Mutational analysis of a nanobody against gamma-butyrobetaine hydroxylase-like N-terminal domain-containing protein

The target is gamma-butyrobetaine hydroxylase-like N-terminal domain-containing protein, and the sequence used here may be one domain of it: MTTSTPNVTDLKLKRKSRILEISFDNGEQYQLTCEMLRVYSPSAEVHGHGNPKLVTHKKNVNITRIEPVGNYAVKIVFDDGHDTGLFSWQVLYDLATHQVELWEKYLARLRAEKASREPLIAMNIKYN
The binder is a nanobody, numbered sequentially along the chain shown, and its starting sequence is: EVQLVESGGGLVQAGGSLRLSCVASGITSPGFLMAWYRQPPGNERDWVATINGRSTTYADSVKGRFTVSRDNAKNTLYLQMNSLEPEDTATYYCWDLQENIWGQGTLVTVSS

The predicted pose of the binder on its target:
């Protein structure tokens, strides 16, 4: 049963800890990691055409900007250049209230596909 | 860099209570996204409770009996376990979601 999703009343980005703190008008408050938001971003890039892409190597991703979209969503811009996710209040609430379950699924998928959350290692290239 | 150390486990009779502690050390950002899990002997790790911001959630099997709480000044996560039953016997772990770090576990044995 869907229902009235609570509206977001406050967003606080904690850049040092890479946490988005979200307050809803029902009095609830949650913290979502930037990685969680990036991994579960509701964009065509992540969801593809019915086959969700496994997002990897985003352990240290941060948010650079949050832009309101109407009165029902925000666009979240990440420091890896991802800016196509539109996070409605429903998406934010679903992520916040199911974060542990969704995170366990993500970690299990990483293990099954032998993938990593760790940032990619920069190659050392020397030019003379 | 973040370490989690659980304590407070032990042997207790059914109907009894225990309080587990999980002390976080290292940097900081806050064991505010933390959970308790438990692993019964011979089984997989099961989720028990989560604290996130000022919100708490519980597995159905422990609702009303267990309470998670936190003392941010001490970087300590607590699990108050009341009305313990033999099926609560397990090694209990705390988990920091952001770092994906687990403690070593503390064993709780509930005798009938």
């Amino acid at each position: 049963m869907t229902t009235s999703t609570p509206n977001v009343t406050d967003l606080k980005l904690k850049r040092k800890s890479r946490i988005l703190e979200i307050s809803f008008d029902n009095g609830e408050q949650y913290q979502l990691t930037c990685e969680m938001l990036r991994v579960y971003s509701p964009s065509a890039e992540v969801h593809g055409h019915g086959n969700p892409k496994l997002v990897t190597h985003k352990k240290n991703v941060n948010i650079t900007r949050i832009e309101p979209v109407g009165n029902y969503a925000v666009k979240i811009v990440f420091d890896d250049g991802h800016d196509t996710g539109l996070f409605s209040w429903q998406v934010l609430y679903d992520l916040a209230t199911h974060q542990v379950e969704l995170w366990e699924k993500y970690l299990a998928r990483l293990r099954a596909e032998k993938a990593s959350r760790e940032p990619l290692i920069a190659m050392n290239i020397k030019y003379n | 860099e973040v370490q989690l150390v659980e304590s407070g486990g032990g042997l207790v009779q059914a109907g009894g209570s225990l309080r587990l502690s999980c002390v976080a050390s290292g940097i900081t950002s806050p064991g505010f996204l933390m959970a308790w899990y438990r692993q019964p002997p011979g089984n997989e790790r099961d989720w028990v409770a989560t604290i996130n911001g000022r919100s708490t959630t519980y597995a159905d099997s422990v609702k009303g009996r267990f309470t998670v709480s936190r003392d941010n000044a001490k970087n300590t996560l607590y699990l108050q376990m009341n009305s313990l039953e033999p099926e609560d016997t397990a090694t209990y772990y705390c988990w920091d979601l952001q770092e994906n770090i687990w403690g070593q576990g503390t064993l709780v044995t509930v005798s009938s």
The structures are computed models, and every effect on binding reported below is likewise a computed estimate, not a measurement.

The first mutant carries two mutations, L33F in CDR1 and S55G in CDR2. In the starting design, binder Leu33 makes only slight contact with target Gln99, while the side chain of binder Ser55 hydrogen-bonds to the backbone of target Gln29 and rests against target Tyr30. Judged against the best design so far, which is still the starting design, the pair is predicted to confer diminished binding to the target. The model gives no reliable placement for either new residue. Glycine has no side chain with which to replace the serine's hydrogen bond, which may contribute, but the pair does not show how the loss is shared.

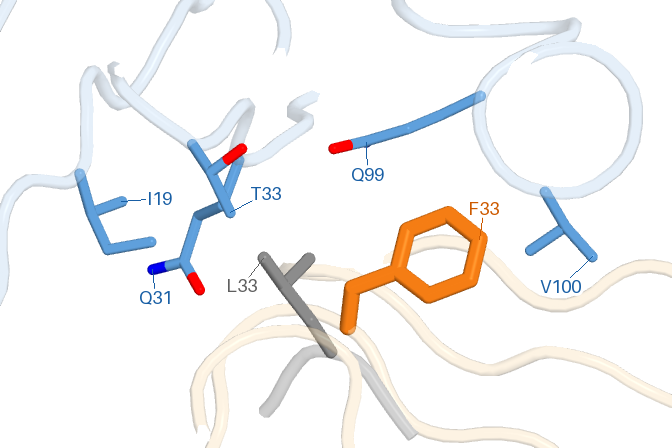
L33F, with the old side chain in gray, the new one in orange and target residues in blue, including Gln99 and Val100; the variant is laid onto the pose of the earlier design. The close-ups each come from a single predicted structure, whose polar contacts are dashed; a bond that most other predictions lack is treated as absent in the text.

The next mutant carries S55G alone. Binder Ser55 again starts with its side-chain hydrogen bond to the backbone of target Gln29 and its contact with target Tyr30. This variant is predicted to bind the target less tightly than the best design so far, so Ser55 stays. The new contacts cannot be read with confidence. The likely reason is the missing hydroxyl group, since glycine can offer neither the side-chain hydrogen bond nor the contact with Tyr30.

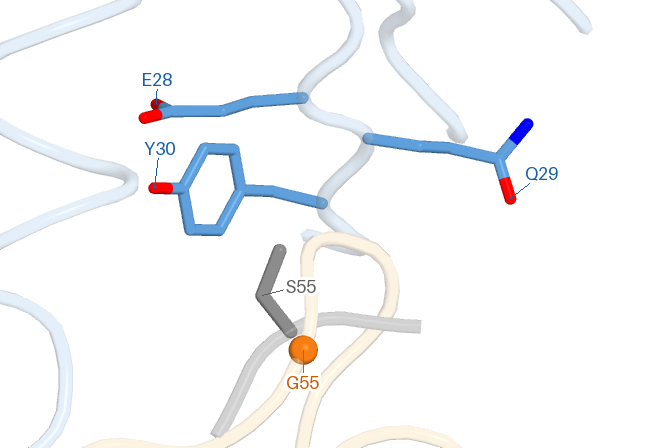
S55G beside target residues Glu28, Gln29 and Tyr30, with the variant laid onto the pose of the earlier design.

Two mutations follow together, S29I in CDR1 and T50R in CDR2. Binder Ser29 lies at the fringe of the interface, grazing target Ser17, and binder Thr50 sits against target Val100. Against the best design so far, the double mutant likely loses on binding, and by a wide predicted margin. Neither replacement has a dependable modelled position. A long, charged arginine seems poorly suited to the nonpolar surface of Val100, though S29I may also contribute and the two are not separated.

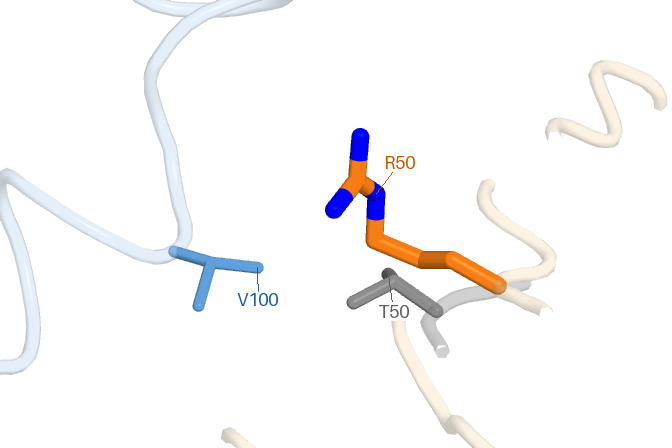
T50R in CDR2, shown with target Val100.

N100Y changes a CDR3 residue at the edge of the interface, where binder Asn100 only brushes target Leu107 and Arg117. The N100Y mutant should, by prediction, bind the target far less avidly than the best design so far, and Asn100 is kept. No trustworthy contacts emerge for the tyrosine. Its much larger side chain may be hard to accommodate here, but the few contacts of the original residue do not by themselves explain so large a loss.

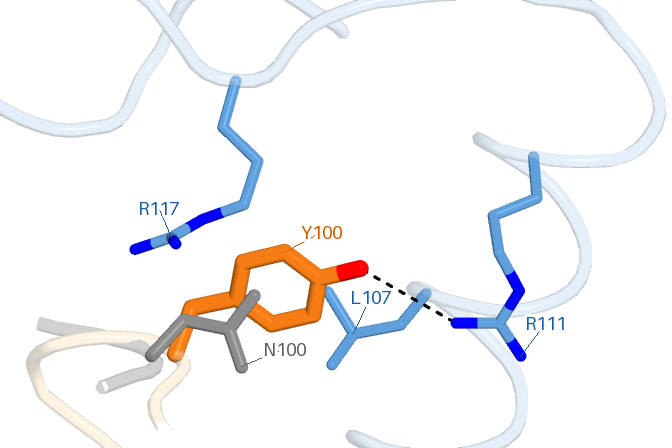
N100Y in CDR3, with target residues Leu107, Arg111 and Arg117.

Another double mutant combines R54V in CDR2 with L97I in CDR3. The side chain of binder Arg54 hydrogen-bonds to the backbone of target Gly27 and to target Gln29, which it also covers. Binder Leu97 lies against target Gln99, Val100 and Trp103. After R54V and L97I, the binder is predicted to bind more loosely, and neither mutation is retained. The model leaves both new residues unresolved. Valine cannot make the arginine's side-chain hydrogen bonds, a plausible part of the loss, but the contribution of L97I remains unknown.

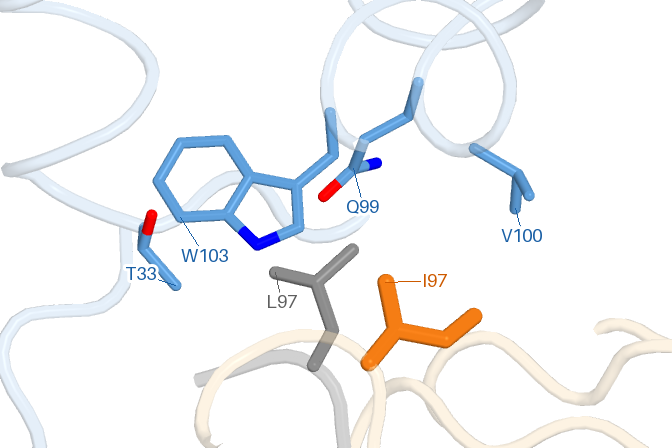
L97I in CDR3, with target residues Thr33, Gln99, Val100 and Trp103.

S55L returns to CDR2, where the side chain of binder Ser55 hydrogen-bonds to the backbone of target Gln29 and touches target Tyr30. Judged against the best design so far, S55L is predicted to confer greatly diminished binding to the target. The leucine's contacts cannot be assigned. Leucine is both larger than serine and unable to form a side-chain hydrogen bond, so it probably gives up the polar contact while adding bulk.

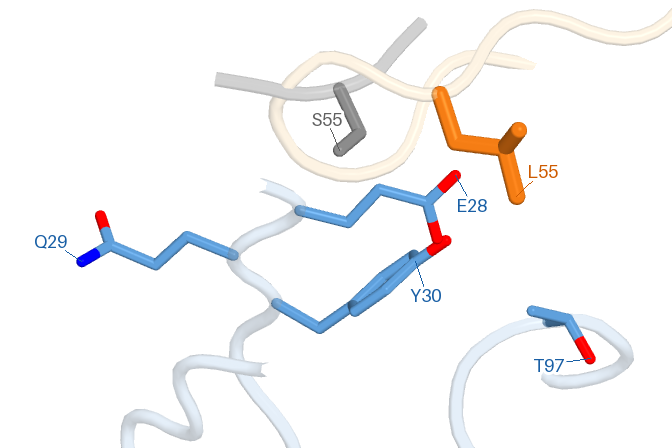
S55L in CDR2, near target residues Glu28, Gln29, Tyr30 and Thr97.

L97F places an aromatic ring in CDR3 where binder Leu97 contacts target Gln99, Val100 and Trp103. This variant is predicted to bind the target more tightly than the best design so far, and Phe97 is carried forward. The phenylalanine meets the same three target residues. Elsewhere, binder Tyr37 loses its hydrogen bond to target Glu104, binder Thr50 its contact with Val100, and binder Asn52 its contact with the Gln31 side chain. The gain probably reflects the larger, aromatic surface that Phe97 offers to this largely nonpolar patch, enough to outweigh those losses.

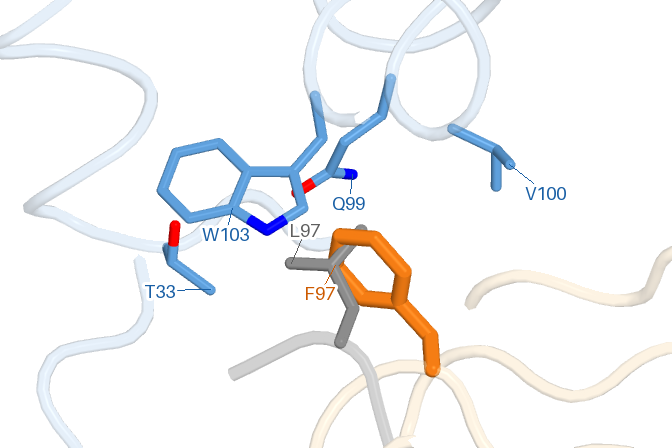
L97F in CDR3, with target residues Thr33, Gln99, Val100 and Trp103.

F97M tests a flexible, non-aromatic side chain at the same position, where binder Phe97 now covers target Gln99, Val100 and Trp103. Against the best design so far, F97M likely loses on binding, with a large predicted drop. The methionine has no well-defined modelled contacts. Methionine is nonpolar and fairly large, so the loss of the aromatic ring is the more likely cause.

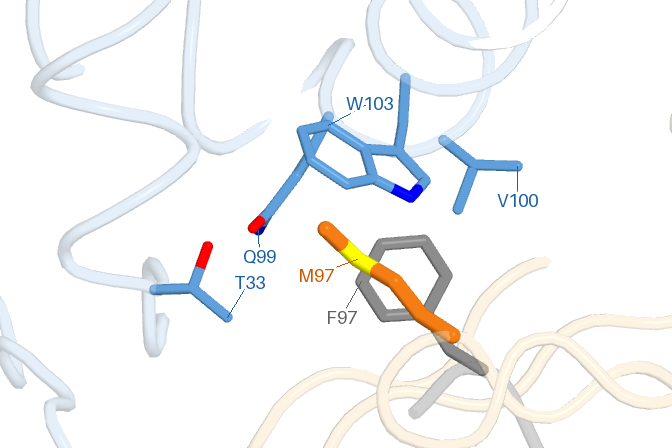
F97M in CDR3, with target residues Thr33, Gln99, Val100 and Trp103.

L33Y and R54Q are introduced together. Binder Leu33 now touches target Gln99 and Val100. Binder Arg54 hydrogen-bonds through its side chain to the backbone of target Gly27 and to target Gln29, covers Gln29, and shares a backbone-to-backbone hydrogen bond with it. The double mutant should, by prediction, bind the target far less avidly than the best design so far. The modelled interface is too uncertain to show what either new residue does. Glutamine is shorter than arginine and uncharged, which may weaken the contacts at position 54, while the effect of Tyr33 cannot be isolated.

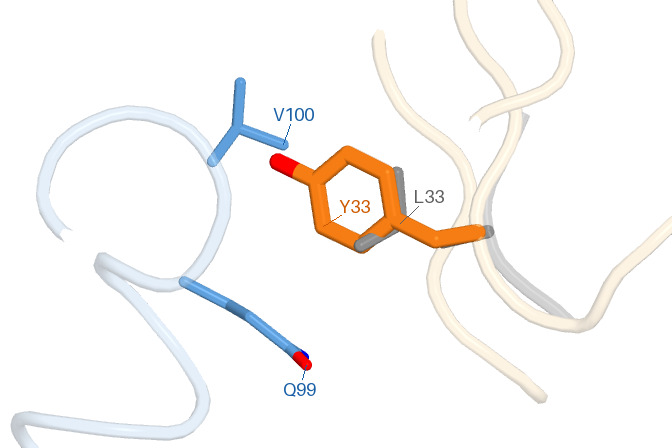
L33Y in CDR1, with target residues Gln99 and Val100, the variant laid onto the pose of the earlier design.

L33D changes the same CDR1 residue alone, again starting from contacts between binder Leu33 and target Gln99 and Val100. After L33D, the binder is predicted to bind much more loosely, and Leu33 remains. The aspartate is not placed reliably. A negative charge is a poor match for Val100, whereas leucine suits that nonpolar neighbor, and this is the likely reason for the loss.

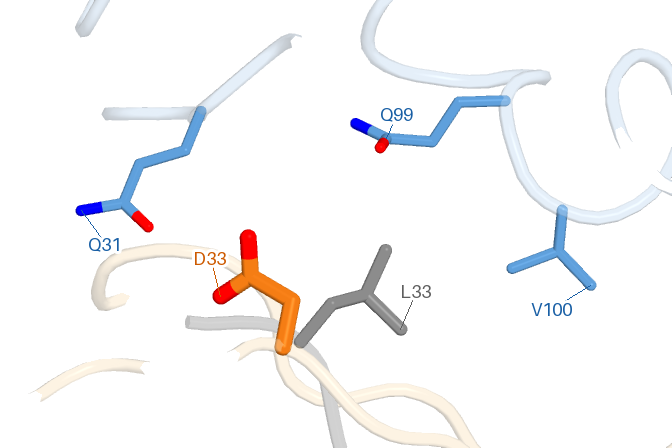
L33D in CDR1, with target residues Gln31, Gln99 and Val100.

S55N keeps a polar side chain in CDR2 but makes it larger. Binder Ser55 still hydrogen-bonds through its side chain to the backbone of target Gln29 and rests against target Tyr30. Judged against the best design so far, S55N is predicted to confer far weaker binding to the target. The asparagine's own contacts stay undetermined. Since asparagine can also form hydrogen bonds, its extra size is a reasonable suspect, and polarity alone appears not to be enough.

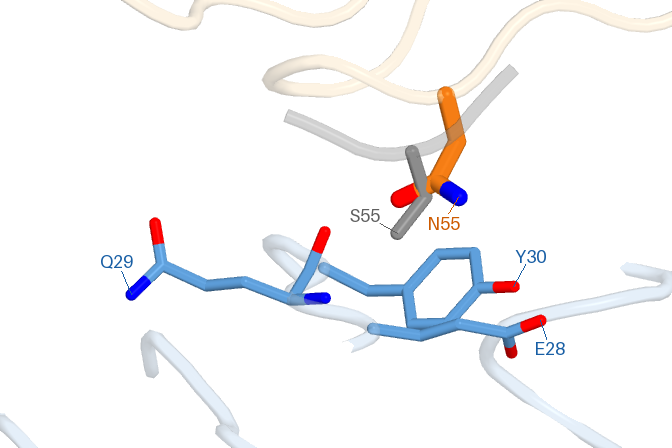
S55N in CDR2, with target residues Glu28, Gln29 and Tyr30.

E99S replaces a negatively charged CDR3 residue with a small, neutral one. Binder Glu99 has no lasting contact with the target. This variant is predicted to bind the target more tightly than the best design so far, and Ser99 joins Phe97 in the design carried forward. Ser99 makes no lasting contact either. Elsewhere, the backbone of binder Phe32 gains a hydrogen bond to target Gln31, while binder Leu33 loses its contact with Gln99. The benefit is therefore indirect if it is real, and the contacts do not establish whether removing the charge is its cause.

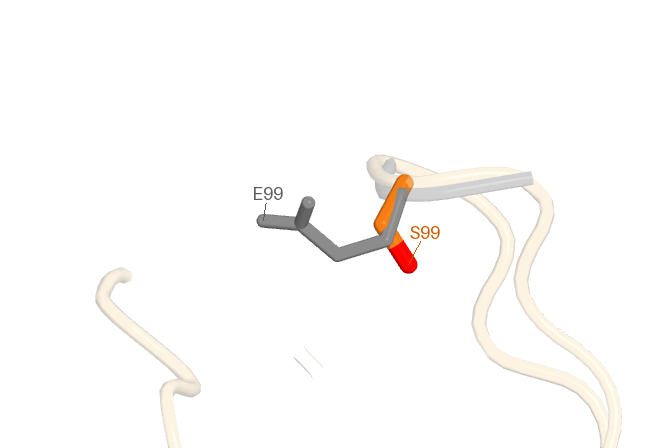
E99S in CDR3, where no target residue is close enough to be drawn.

P30R in CDR1 and F97Y in CDR3 are made together. Binder Pro30 lies loosely near target Lys14 and Gln31, and binder Phe97 contacts target Gln99, Val100 and Trp103. Against the best design so far, the double mutant likely loses on binding, and the predicted loss is large. Arg30 has no lasting target contact. Tyr97 hydrogen-bonds to Gln99 and touches Thr33, Gln99 and Trp103, but no longer Val100. Binder Leu33 regains Gln99 and binder Tyr37 regains its hydrogen bond and contact with Glu104, whereas binder Phe32 loses Gln99 and binder Arg54 its backbone hydrogen bond with Gln29. The added polarity at position 97 may suit Val100 poorly, but a positively charged Arg30 near Lys14 could also be unfavorable, and the pair does not separate them.

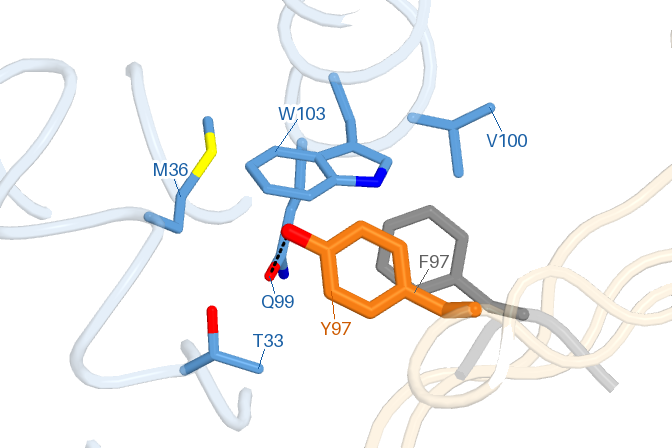
F97Y in CDR3, with target residues Thr33, Met36, Gln99, Val100 and Trp103.

R54S shortens a key CDR2 side chain. Binder Arg54 hydrogen-bonds through its side chain to the backbone of target Gly27, covers target Gln29, and pairs with Gln29 backbone to backbone. The R54S mutant should, by prediction, bind the target far less avidly than the best design so far. The model does not define the serine's contacts. Serine is polar but much smaller, so it probably cannot replace the arginine's reach or its coverage of Gln29.

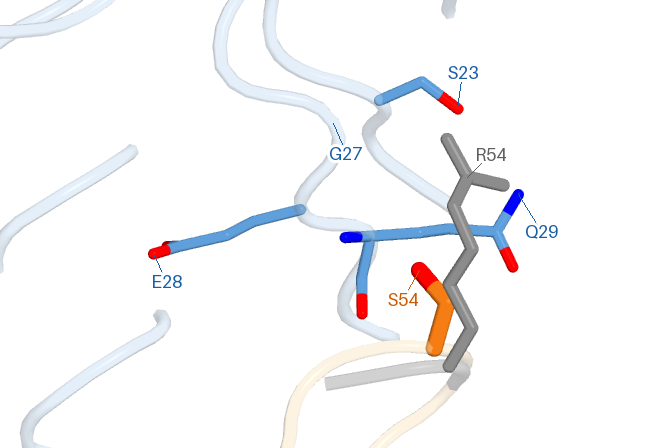
R54S in CDR2, with target residues Ser23, Gly27, Glu28 and Gln29, the variant laid onto the pose of the earlier design.

R54H offers a larger polar replacement at the same position, with binder Arg54 making the same contacts to target Gly27 and Gln29 as before. After R54H, the binder is predicted to bind much more loosely. This time the new contacts are visible: His54 keeps the backbone-to-backbone hydrogen bond with Gln29, covers that residue and hydrogen-bonds to it through its side chain, but the hydrogen bond to the backbone of Gly27 is gone. Losing that bond, which the longer arginine makes, may account for part of the drop.

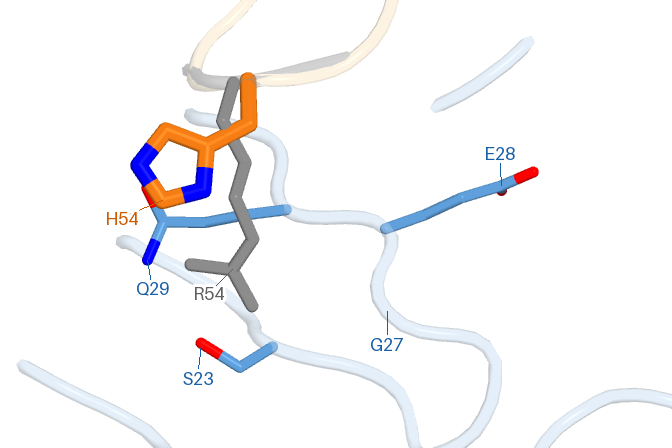
R54H in CDR2, with target residues Ser23, Gly27, Glu28 and Gln29.

S55M puts a long, nonpolar side chain where binder Ser55 hydrogen-bonds to the backbone of target Gln29 through its side chain, pairs with Gln29 backbone to backbone, and touches target Tyr30. Judged against the best design so far, S55M is predicted to confer severely diminished binding to the target. The methionine's position remains unclear. As with leucine, greater size and the loss of a hydrogen-bonding side chain are the probable causes.

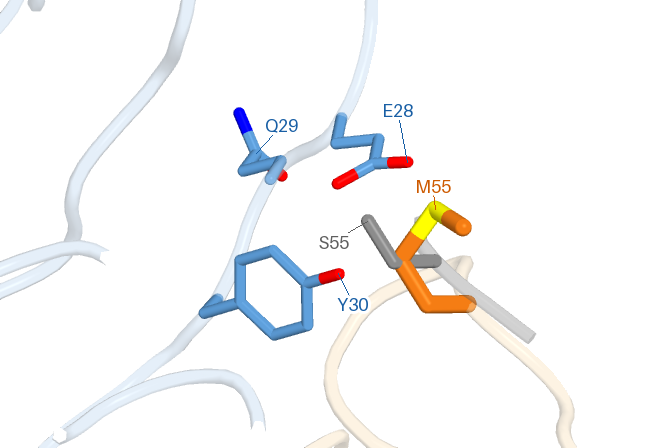
S55M in CDR2, with target residues Glu28, Gln29 and Tyr30.

G53A in CDR2 and Q98L in CDR3 are tried as a pair. Binder Gly53 sits loosely near target Gln29 and Gln31, and binder Gln98 has only light contact with target Ser17 and Ile19. This variant is predicted to bind the target more tightly than the best design so far, and both mutations are carried forward. Ala53 now rests against Gln29 and Tyr30, while Leu98 makes light contact with Ile19 and Thr33. Binder Phe32 also gains contact with target Leu32, although binder Arg54 loses its backbone hydrogen bond with Gln29. The added nonpolar surface is a plausible source of the gain, but its division between the two mutations is unknown.

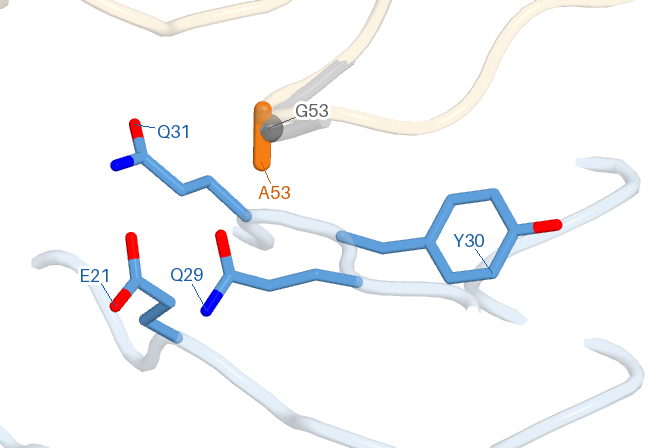
G53A in CDR2, with target residues Glu21, Gln29, Tyr30 and Gln31.

F32Y in CDR1 is combined with S55G in CDR2. Binder Phe32 touches target Ile19, Gln31, Leu32, Thr33 and Gln99, and its backbone hydrogen-bonds to Gln31. Binder Ser55 keeps its side-chain hydrogen bond to the backbone of target Gln29 and its contact with Tyr30. Against the best design so far, the double mutant likely loses on binding, again by a large predicted margin. Neither new residue has a dependable placement. S55G is also unfavorable alone in the starting design, so it probably contributes here, and the effect of the tyrosine's added hydroxyl group remains unresolved.

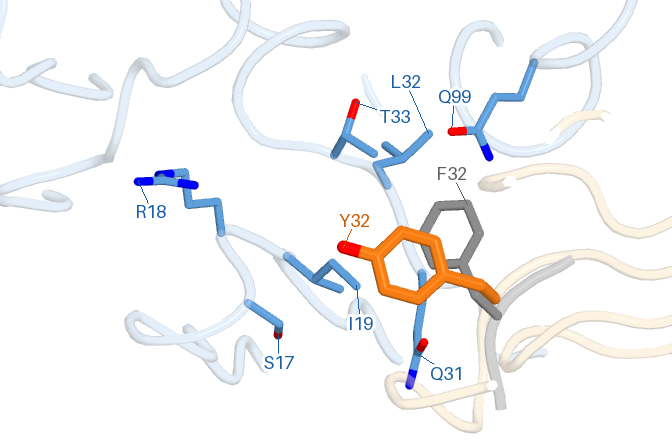
F32Y in CDR1, with target residues including Ile19, Gln31, Leu32 and Gln99, the variant laid onto the pose of the earlier design.

N52D alters a central CDR2 residue. The side chain of binder Asn52 hydrogen-bonds to the backbone of target Gln31 and rests against target Tyr30. The N52D mutant should, by prediction, bind the target far less avidly than the best design so far, and Asn52 is retained. The aspartate's contacts cannot be read from the model. Asparagine and aspartate are nearly the same size, so the new negative charge is the likely problem.

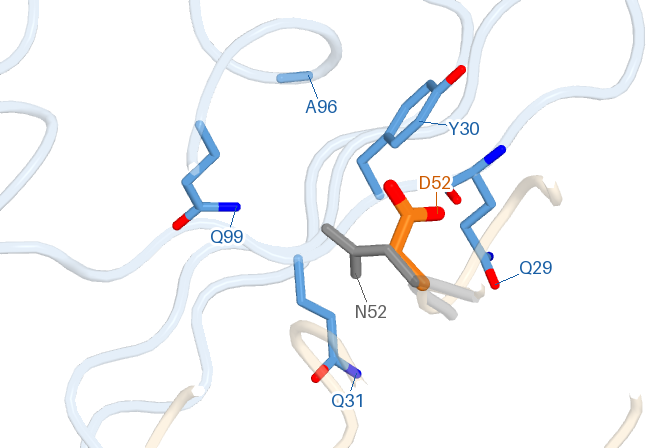
N52D in CDR2, with target residues Gln29, Tyr30, Gln31, Ala96 and Gln99, the variant laid onto the pose of the earlier design.

The overall best design carries G53A, L97F, Q98L and E99S, and is predicted to bind far better than the starting design: EVQLVESGGGLVQAGGSLRLSCVASGITSPGFLMAWYRQPPGNERDWVATINARSTTYADSVKGRFTVSRDNAKNTLYLQMNSLEPEDTATYYCWDFLSNIWGQGTLVTVSS

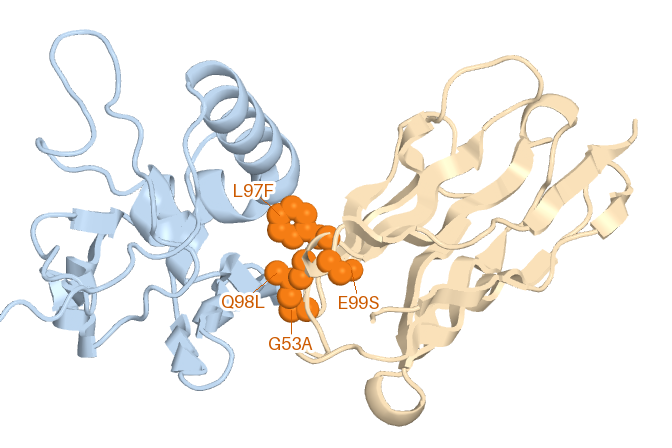
The whole complex of the final design, with the target in pale blue, the binder in pale orange and the side chains that differ from the start as orange spheres.

Taken together, the predictions favor a binder that joins a nonpolar cluster to a precise set of polar contacts. At position 97, phenylalanine is preferred over leucine and methionine against target Gln99, Val100 and Trp103; isoleucine and tyrosine also appear in losing designs, but only alongside other mutations. Leucine suits position 33 near Val100, where a negative charge should be avoided. Phe32 spans Ile19, Gln31, Leu32, Thr33 and Gln99, and whether tyrosine could serve there is unsettled.

Along target residues Gly27 to Gln31, the predictions favor keeping Arg54, Ser55 and Asn52. Position 54 calls for a long side chain that reaches both Gly27 and Gln29, and serine and histidine each fall well short. Position 55 calls for a small side chain that can hydrogen-bond: glycine lacks the bond, leucine and methionine lack it and add bulk, and asparagine is also disfavored. Position 52 calls for a neutral amide rather than an acid. Ala53 and Leu98 are favored as a pair, without proof that each helps, and Ser99 is favored over glutamate for reasons the contacts leave open. Tyrosine at position 100 is best avoided, as is arginine at position 50, though the latter was seen only together with S29I.